A binding site that mixes charged, polar and greasy groups poses a problem of compromise: a partner must cover nonpolar surface without stranding the charges and hydrogen-bonding groups beside it. An acylphosphatase from Bacteroidota offered such a site, formed mostly by helices and loops, to a nanobody. All structures here were predicted, and every verdict on binding came from computed assessment of those interfaces, not from measurement.

Target sequence: MKAVKISVRGKVQGVFFRASAKHQAKSLSLVGWCRNEADGSVLINIEGKEQDVNDFIDWCSLGPELSKVEEVMVELIPVTQGFEDFEIRR

Starting nanobody: QVQLVETGGGSVQAGDSLTLSCAASERLNSKFLLGWYRQVPGKEREPVAALDGLDGSTNYADSVEGRFTISRDNAKNTMYLRMSSLKPEDTAVYYCAAKELIGPIRYITYWGQGTQVTVSS

The two are predicted to dock like this:
Amino acid sequence: MKAVKISVRGKVQGVFFRASAKHQAKSLSLVGWCRNEADGSVLINIEGKEQDVNDFIDWCSLGPELSKVEEVMVELIPVTQGFEDFEIRR
Amino acid sequence: QVQLVETGGGSVQAGDSLTLSCAASERLNSKFLLGWYRQVPGKEREPVAALDGLDGSTNYADSVEGRFTISRDNAKNTMYLRMSSLKPEDTAVYYCAAKELIGPIRYITYWGQGTQVTVSS
């Protein structure tokens, strides 16, 4: 089990990044949340099997079709097992 | 291969409603992230609405929230965009799309050919 907090920068708000991230995370059986940040970034907290978390991080560098991802910063965080689903937060 | 065909575009006046349809060549099941996009000539294509096949959740661009509704009818292999309170700035070519994940990182997006919506003041 692995948990990370991811900050994604670039043209990443207003391009369905959060909706795409939710679809990706649920397809990989990952749990957590994502939200838009006031500085224009997307913040993502995810938890699950290590390989699936790593695959999700790799997907973040691509992003949805209309995005332009410029930076992906990843911080390892403690596994909580406190999430049941992946949700978009406001 | 999934083929998508948009219909229902046309010319209307500001304040009118219009419903776009997107017929798919196969069932639009849980594996797809469904969407509507639009493009004004000379500008980048922009997202309008999304519907996640996994949980039925929807997301909208700020400019259309409260006015547009994405939906689907699985029996007819069709998704819809119901547009109300139309404004001249909604004038664009509208595209439907279906995104299919084909691996843990990779995906394919299927696009329709587009349908014109023109809103006059």

Residues are numbered sequentially along each chain, without an antibody numbering scheme. Changes always refer to the binder. Each variant was built on, and compared with, the best design up to that point, called the template.

At the start, the binder's CDR2 faced the target's Lys22, His23 and Lys26, while CDR3 reached from Ser20 and Gln24 across to Trp59 and Glu65. Framework residues covered the target's Val15, Phe16 and Leu66, and the binder's Glu44 paired with the target's Lys11.

## Variant 1: D55Q/S57R/N59E

For this binder, D55Q/S57R/N59E in CDR2 was predicted to hinder binding severely. The binder's Asp55 had formed salt bridges with the target's Lys22 and Lys26, Ser57 had hydrogen-bonded to Lys22, and Asn59 had rested against Ala19. No reliable complex emerged for the variant. Removing an acid and adding a base beside the lysines was a plausible cause, although the changes could not be separated.

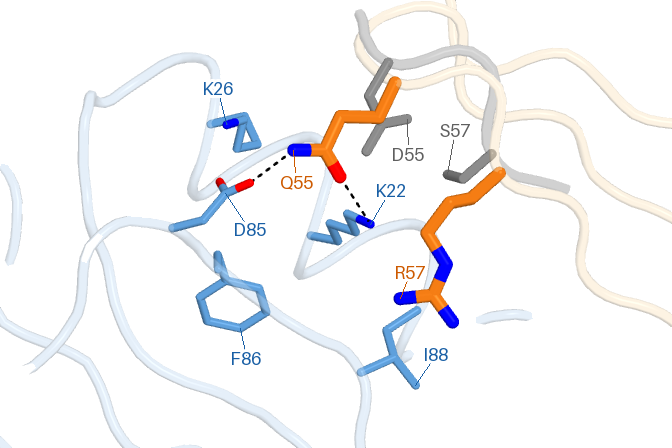
D55Q and S57R near the target's Lys22 and Lys26, with old side chains in gray, new ones in orange and target residues in blue. The close-ups each come from a single predicted structure, whose polar contacts are dashed; the description keeps to bonds found in a majority of the models.

## Variant 2: L101W

With L101W in CDR3, binding was expected to increase relative to the template. Leu101 had touched the target's His23 and Gln24. The larger indole kept those contacts, extended to Ser20 and Trp59, and hydrogen-bonded to Gln24, while the binder's Tyr107 settled against Gly63 and Pro64. The broader coverage probably helped in this setting, and the variant became the template.

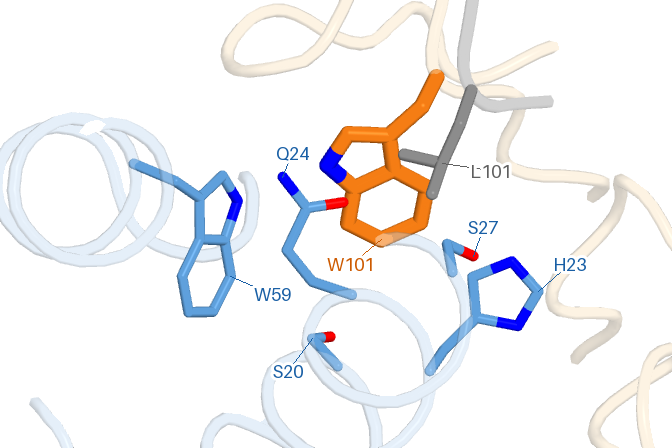
L101W with the target's Ser20, His23, Gln24 and Trp59.

## Variant 3: P104I

The modelled effect of P104I was to lower affinity sharply. Pro104 in CDR3 had lain against the target's Asp55 and made a backbone hydrogen bond to Gln24. With isoleucine, the binder could not be placed with confidence. Because proline restricts the backbone, it may have held the loop in a shape suited to that bond.

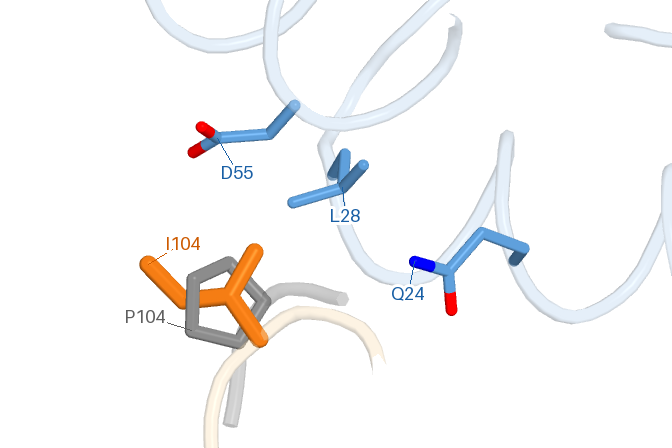
P104I with the target's Gln24, Leu28 and Asp55.

## Variant 4: K99R

If K99R was made, the predicted binding was much poorer. In this template, Lys99 of CDR3 formed a salt bridge with the target's Glu65. Arginine instead hydrogen-bonded to Ser20 and leaned on Pro64, and the binder's Trp101 lost touch with Ser20. The charge was conserved but the ion pair was not, which may explain the decline.

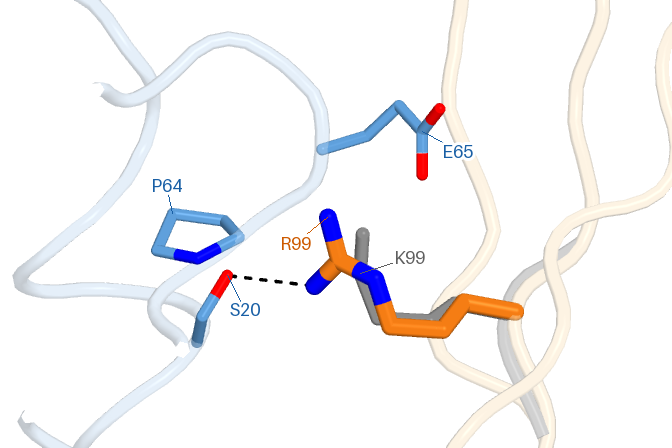
K99R with the target's Ser20, Pro64 and Glu65.

## Variant 5: I105T

I105T gave a large loss in predicted affinity. Threonine at this CDR3 position touched the same target residues as isoleucine: Asp55, Asp58 and Trp59. Elsewhere, the binder's Trp101 left Ser20, and Tyr107 left Gly63 and Pro64. The smaller, more polar side chain may have supported the surrounding loop less well here.

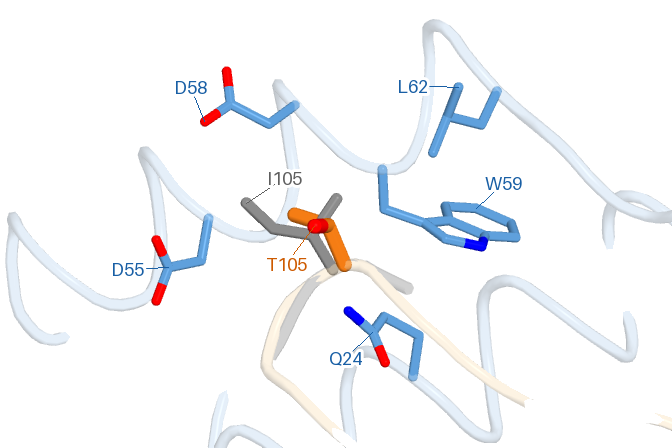
I105T with the target's Asp55, Asp58 and Trp59.

## Variant 6: L33F/K99R/I105T

With L33F/K99R/I105T in place, the target was engaged far better in the model than by the template. Phe33 in CDR1 added the target's Ala19 to leucine's contacts with Ser20 and His23. Arg99 now both hydrogen-bonded to Ser20 and paired with Glu65. Thr105 stayed against the target's Asp55 and Asp58 but left Trp59, while the binder's Tyr107 gained Leu62 and Glu65, and its Asn59 gained Phe16. A few contacts disappeared, including a backbone hydrogen bond from the binder's Lys31 to His23.

K99R and I105T had each been harmful alone, so the effects appeared to depend on one another, and no single change could claim the gain. All three were carried forward.

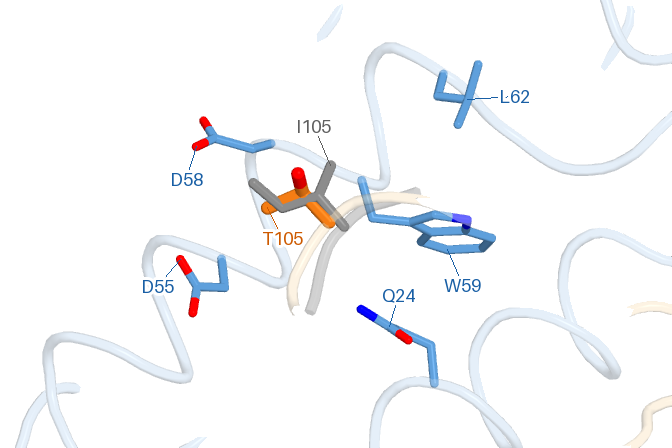
I105T with the target's Asp55, Asp58, Trp59 and Leu62.

## Variant 7: F33W/D55R/Y107W

F33W/D55R/Y107W was computed to hinder binding greatly, and left no dependable bound structure. The binder's Phe33 had fitted against Ala19, Ser20 and His23, and its Asp55 had paired with Lys22 and Lys26. Tyr107 had lain along Trp59 and the target's Leu62 to Glu65 stretch, hydrogen-bonding to the backbone. Charge repulsion, crowding or loss of the tyrosine hydroxyl could each have contributed.

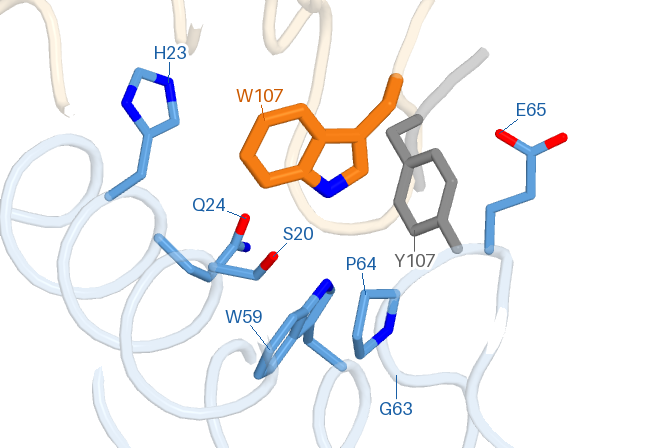
Y107W with the target's Trp59, Gly63, Pro64 and Glu65.

## Variant 8: D52Y

With D52Y, binding was expected to fall far below that of the template. Asp52 in CDR2 had formed a salt bridge with the target's Lys22 and a hydrogen bond to His23. The variant yielded no trustworthy complex. The aromatic ring may have been too bulky for this position, though the charge was removed at the same time.

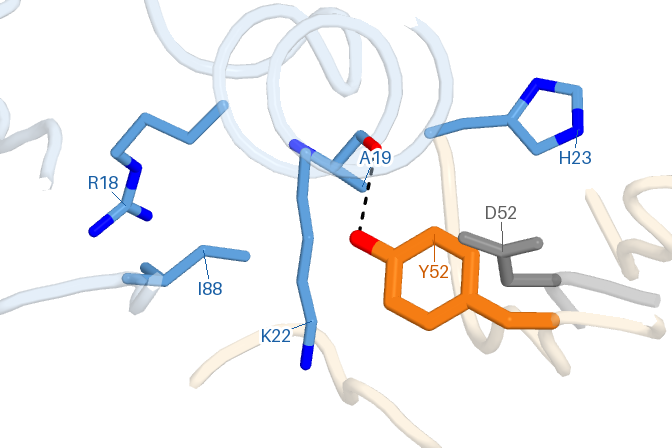
D52Y with the target's Ala19, Lys22 and His23.

## Variant 9: R99Y

R99Y lowered the modelled affinity. Arginine had linked the target's Ser20 and Glu65, whereas tyrosine only grazed Glu65. The binder's Lys31 regained its bond to His23 and Phe33 reached Phe16, but the salt bridge from Asp52 to Lys22 and some CDR3 packing were lost. A neutral ring seemed a poor substitute for a cation beside the glutamate.

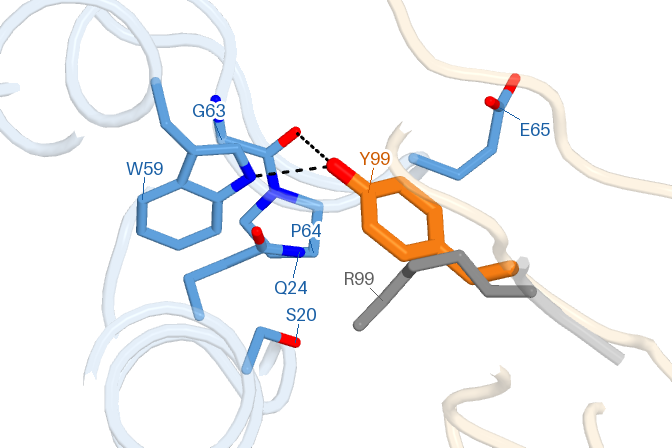
R99Y with the target's Ser20, Pro64 and Glu65.

## Variant 10: F33V

If F33V was made, binding was likely to be much poorer. Phenylalanine had covered the target's Ala19, Ser20 and His23, and with valine no convincing binding mode was found. The short, branched side chain probably could not reach across this patch of helix.

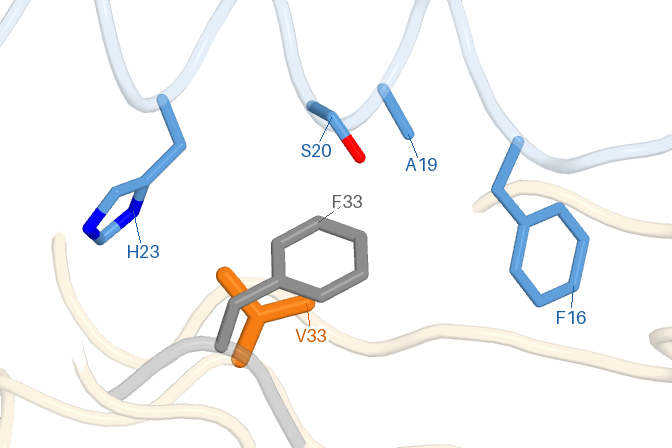
F33V with the target's Phe16, Ala19, Ser20 and His23.

## Variant 11: R99Y/T105H/T109H

R99Y/T105H/T109H, all in CDR3, brought a loss of predicted affinity. Tyr99 and His109 both touched the target's Glu65, but without the salt bridge of Arg99 or the hydrogen bond of Thr109. His105 kept Asp58 and lost the target's Asp55, while the binder's Tyr107 withdrew from Gly63 and Pro64. Since R99Y had already been unfavorable alone, the histidines could not be judged.

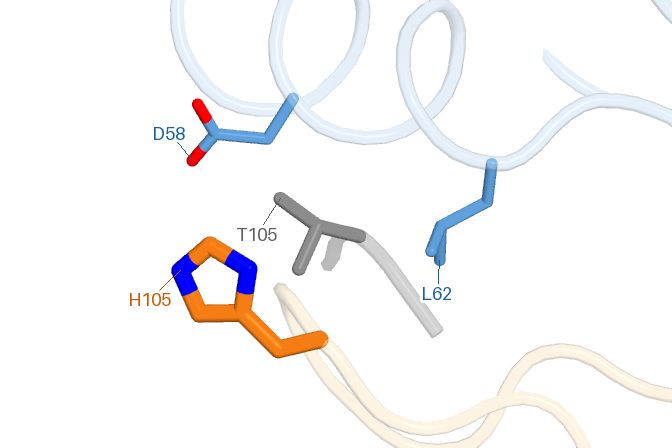
T105H with the target's Asp58 and Leu62, the old binder being laid onto the new pose.

## Variant 12: T109D

With T109D in place, the target was engaged less well in the model. Thr109 had hydrogen-bonded to the target's Glu65, and aspartate put a negative charge beside that carboxylate. The binder's Arg99 traded its bond to Ser20 for one to the Gly63 backbone, and Asp52 lost its salt bridge to Lys22. Repulsion at Glu65 was the simplest explanation.

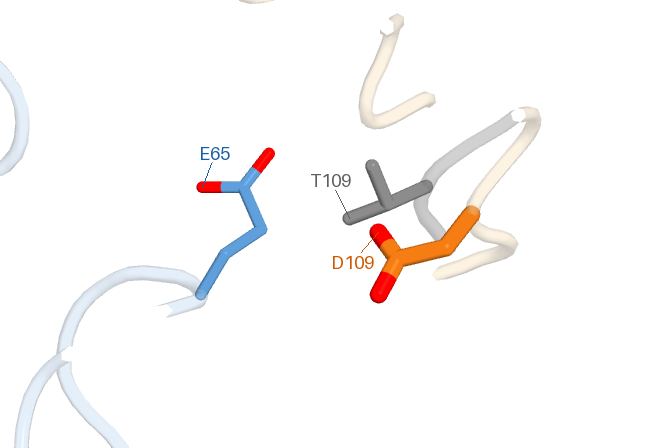
T109D with the target's Glu65.

## Variant 13: R99G

For this binder, R99G was predicted to hinder binding severely. Glycine gave up arginine's bonds to the target's Ser20 and Glu65 and made no persistent contact of its own. The binder's Asp52, Pro104 and Thr105 also lost contacts. The penalty exceeded that of tyrosine, perhaps because glycine left a gap and loosened the loop as well as removing the charge.

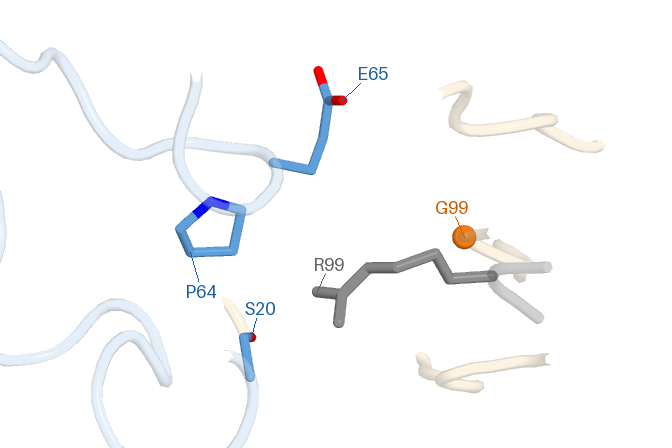
R99G with the target's Ser20, Pro64 and Glu65.

## Variant 14: W101L

With W101L, binding was expected to increase over the template. Tryptophan by now touched only the target's Gln24 and Trp59, without its earlier hydrogen bond. The restored leucine lay against His23 instead, and the binder's Leu54 gained contact with Ser27. These shifts did not clearly explain the gain, but the indole's earlier advantage apparently depended on its neighbors. Leu101 was carried forward.

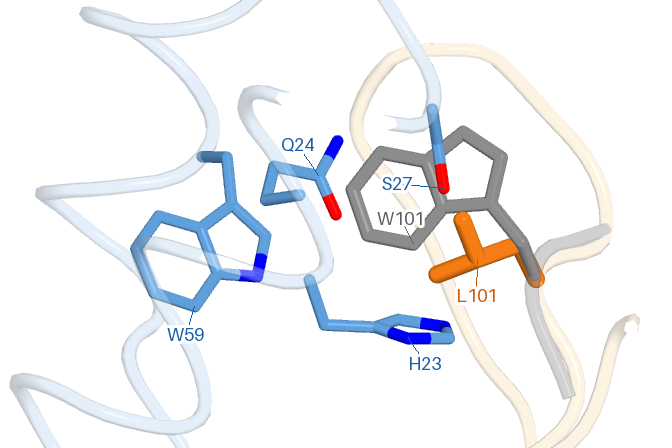
W101L with the target's His23, Gln24, Ser27 and Trp59.

## Variant 15: F32L/F33E/D52L

F32L/F33E/D52L lowered the computed affinity sharply, and the complex could not be modelled with confidence. Phe32 in CDR1 had only brushed the target's His23, whereas Phe33 had lain against it and Asp52 had hydrogen-bonded to it. Putting a charge at a packing position and a hydrocarbon at a polar one may have mismatched both, but neither effect was isolated.

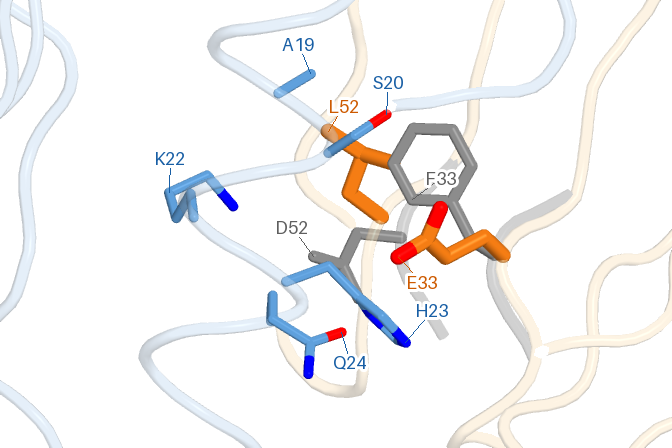
D52L and F33E with the target's Ala19, Ser20, Lys22 and His23, the variant being laid onto the earlier design's pose.

## Variant 16: D52S

If D52S was made, binding was likely to be comparable. Serine lost the salt bridge to the target's Lys22 but still touched and hydrogen-bonded to His23. The binder's Ser57 also released Lys22, while its Asp55 gained packing against Lys26. Set beside the tyrosine result, this suggested that small size and hydrogen bonding mattered more here than charge. The template kept Asp52.

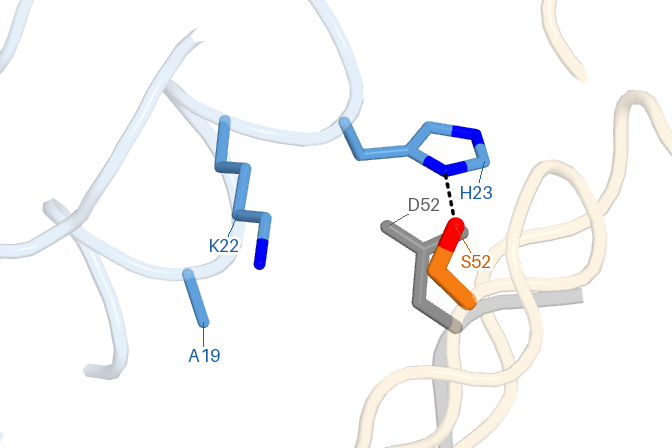
D52S with the target's Ala19, Lys22 and His23.

## Variant 17: F33L

F33L gave a loss of predicted affinity. Leucine retained the target's Ser20 and His23 but fell short of Ala19, and the binder's Asn59 lost contact with Phe16. This reversal isolated a benefit of Phe33 in this template. The order of phenylalanine, leucine and then valine was consistent with a need for nonpolar reach.

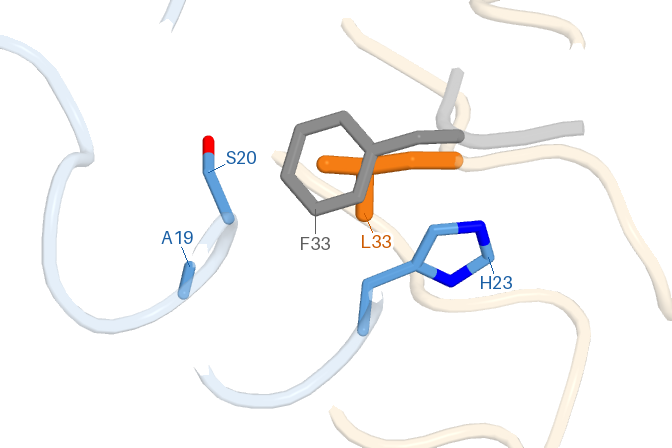
F33L with the target's Ala19, Ser20 and His23.

## The resulting design

The best design was variant 14, which differed from the start by L33F/K99R/I105T. It had a confidently modelled interface and was predicted to bind far better than the starting nanobody.

Final sequence: QVQLVETGGGSVQAGDSLTLSCAASERLNSKFFLGWYRQVPGKEREPVAALDGLDGSTNYADSVEGRFTISRDNAKNTMYLRMSSLKPEDTAVYYCAARELIGPTRYITYWGQGTQVTVSS

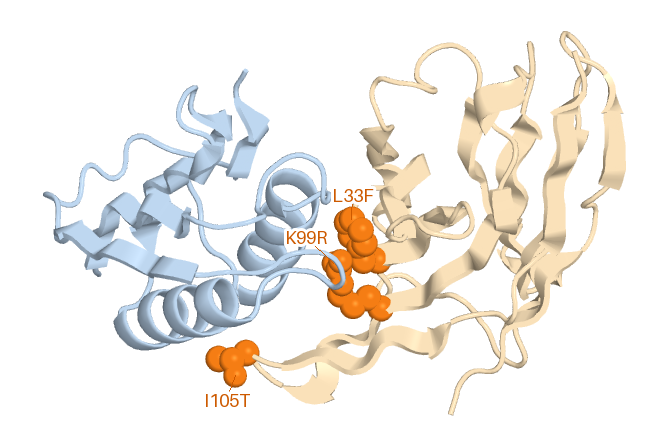
The whole final complex, with the target in pale blue, the binder in pale orange and side chains that differ from the start as orange spheres.

## What the site favored

Along the target's helix, the predictions favored phenylalanine at binder position 33 to cover Ala19, Ser20 and His23, and a small hydrogen-bonding residue, aspartate or serine, at 52. The binder's Asp55 complemented Lys22 and Lys26, though it was only replaced alongside other changes. The framework contacts with Lys11, Val15, Phe16 and Leu66 went untested.

In CDR3, the predictions favored a cation at 99 able to reach the target's Glu65, proline at 104, and neutral threonine over aspartate at 109. Tyr107 supplied hydrogen bonds to the target's loop backbone but was never varied alone. Arg99, Leu101 and Thr105 were favored as a set with Phe33, each having lost out in another background.

The predictions argued against shrinking position 33, putting a bulky ring at 52, removing the charge at 99 or placing an acid beside Glu65, and, less certainly, against bases near the target's lysines.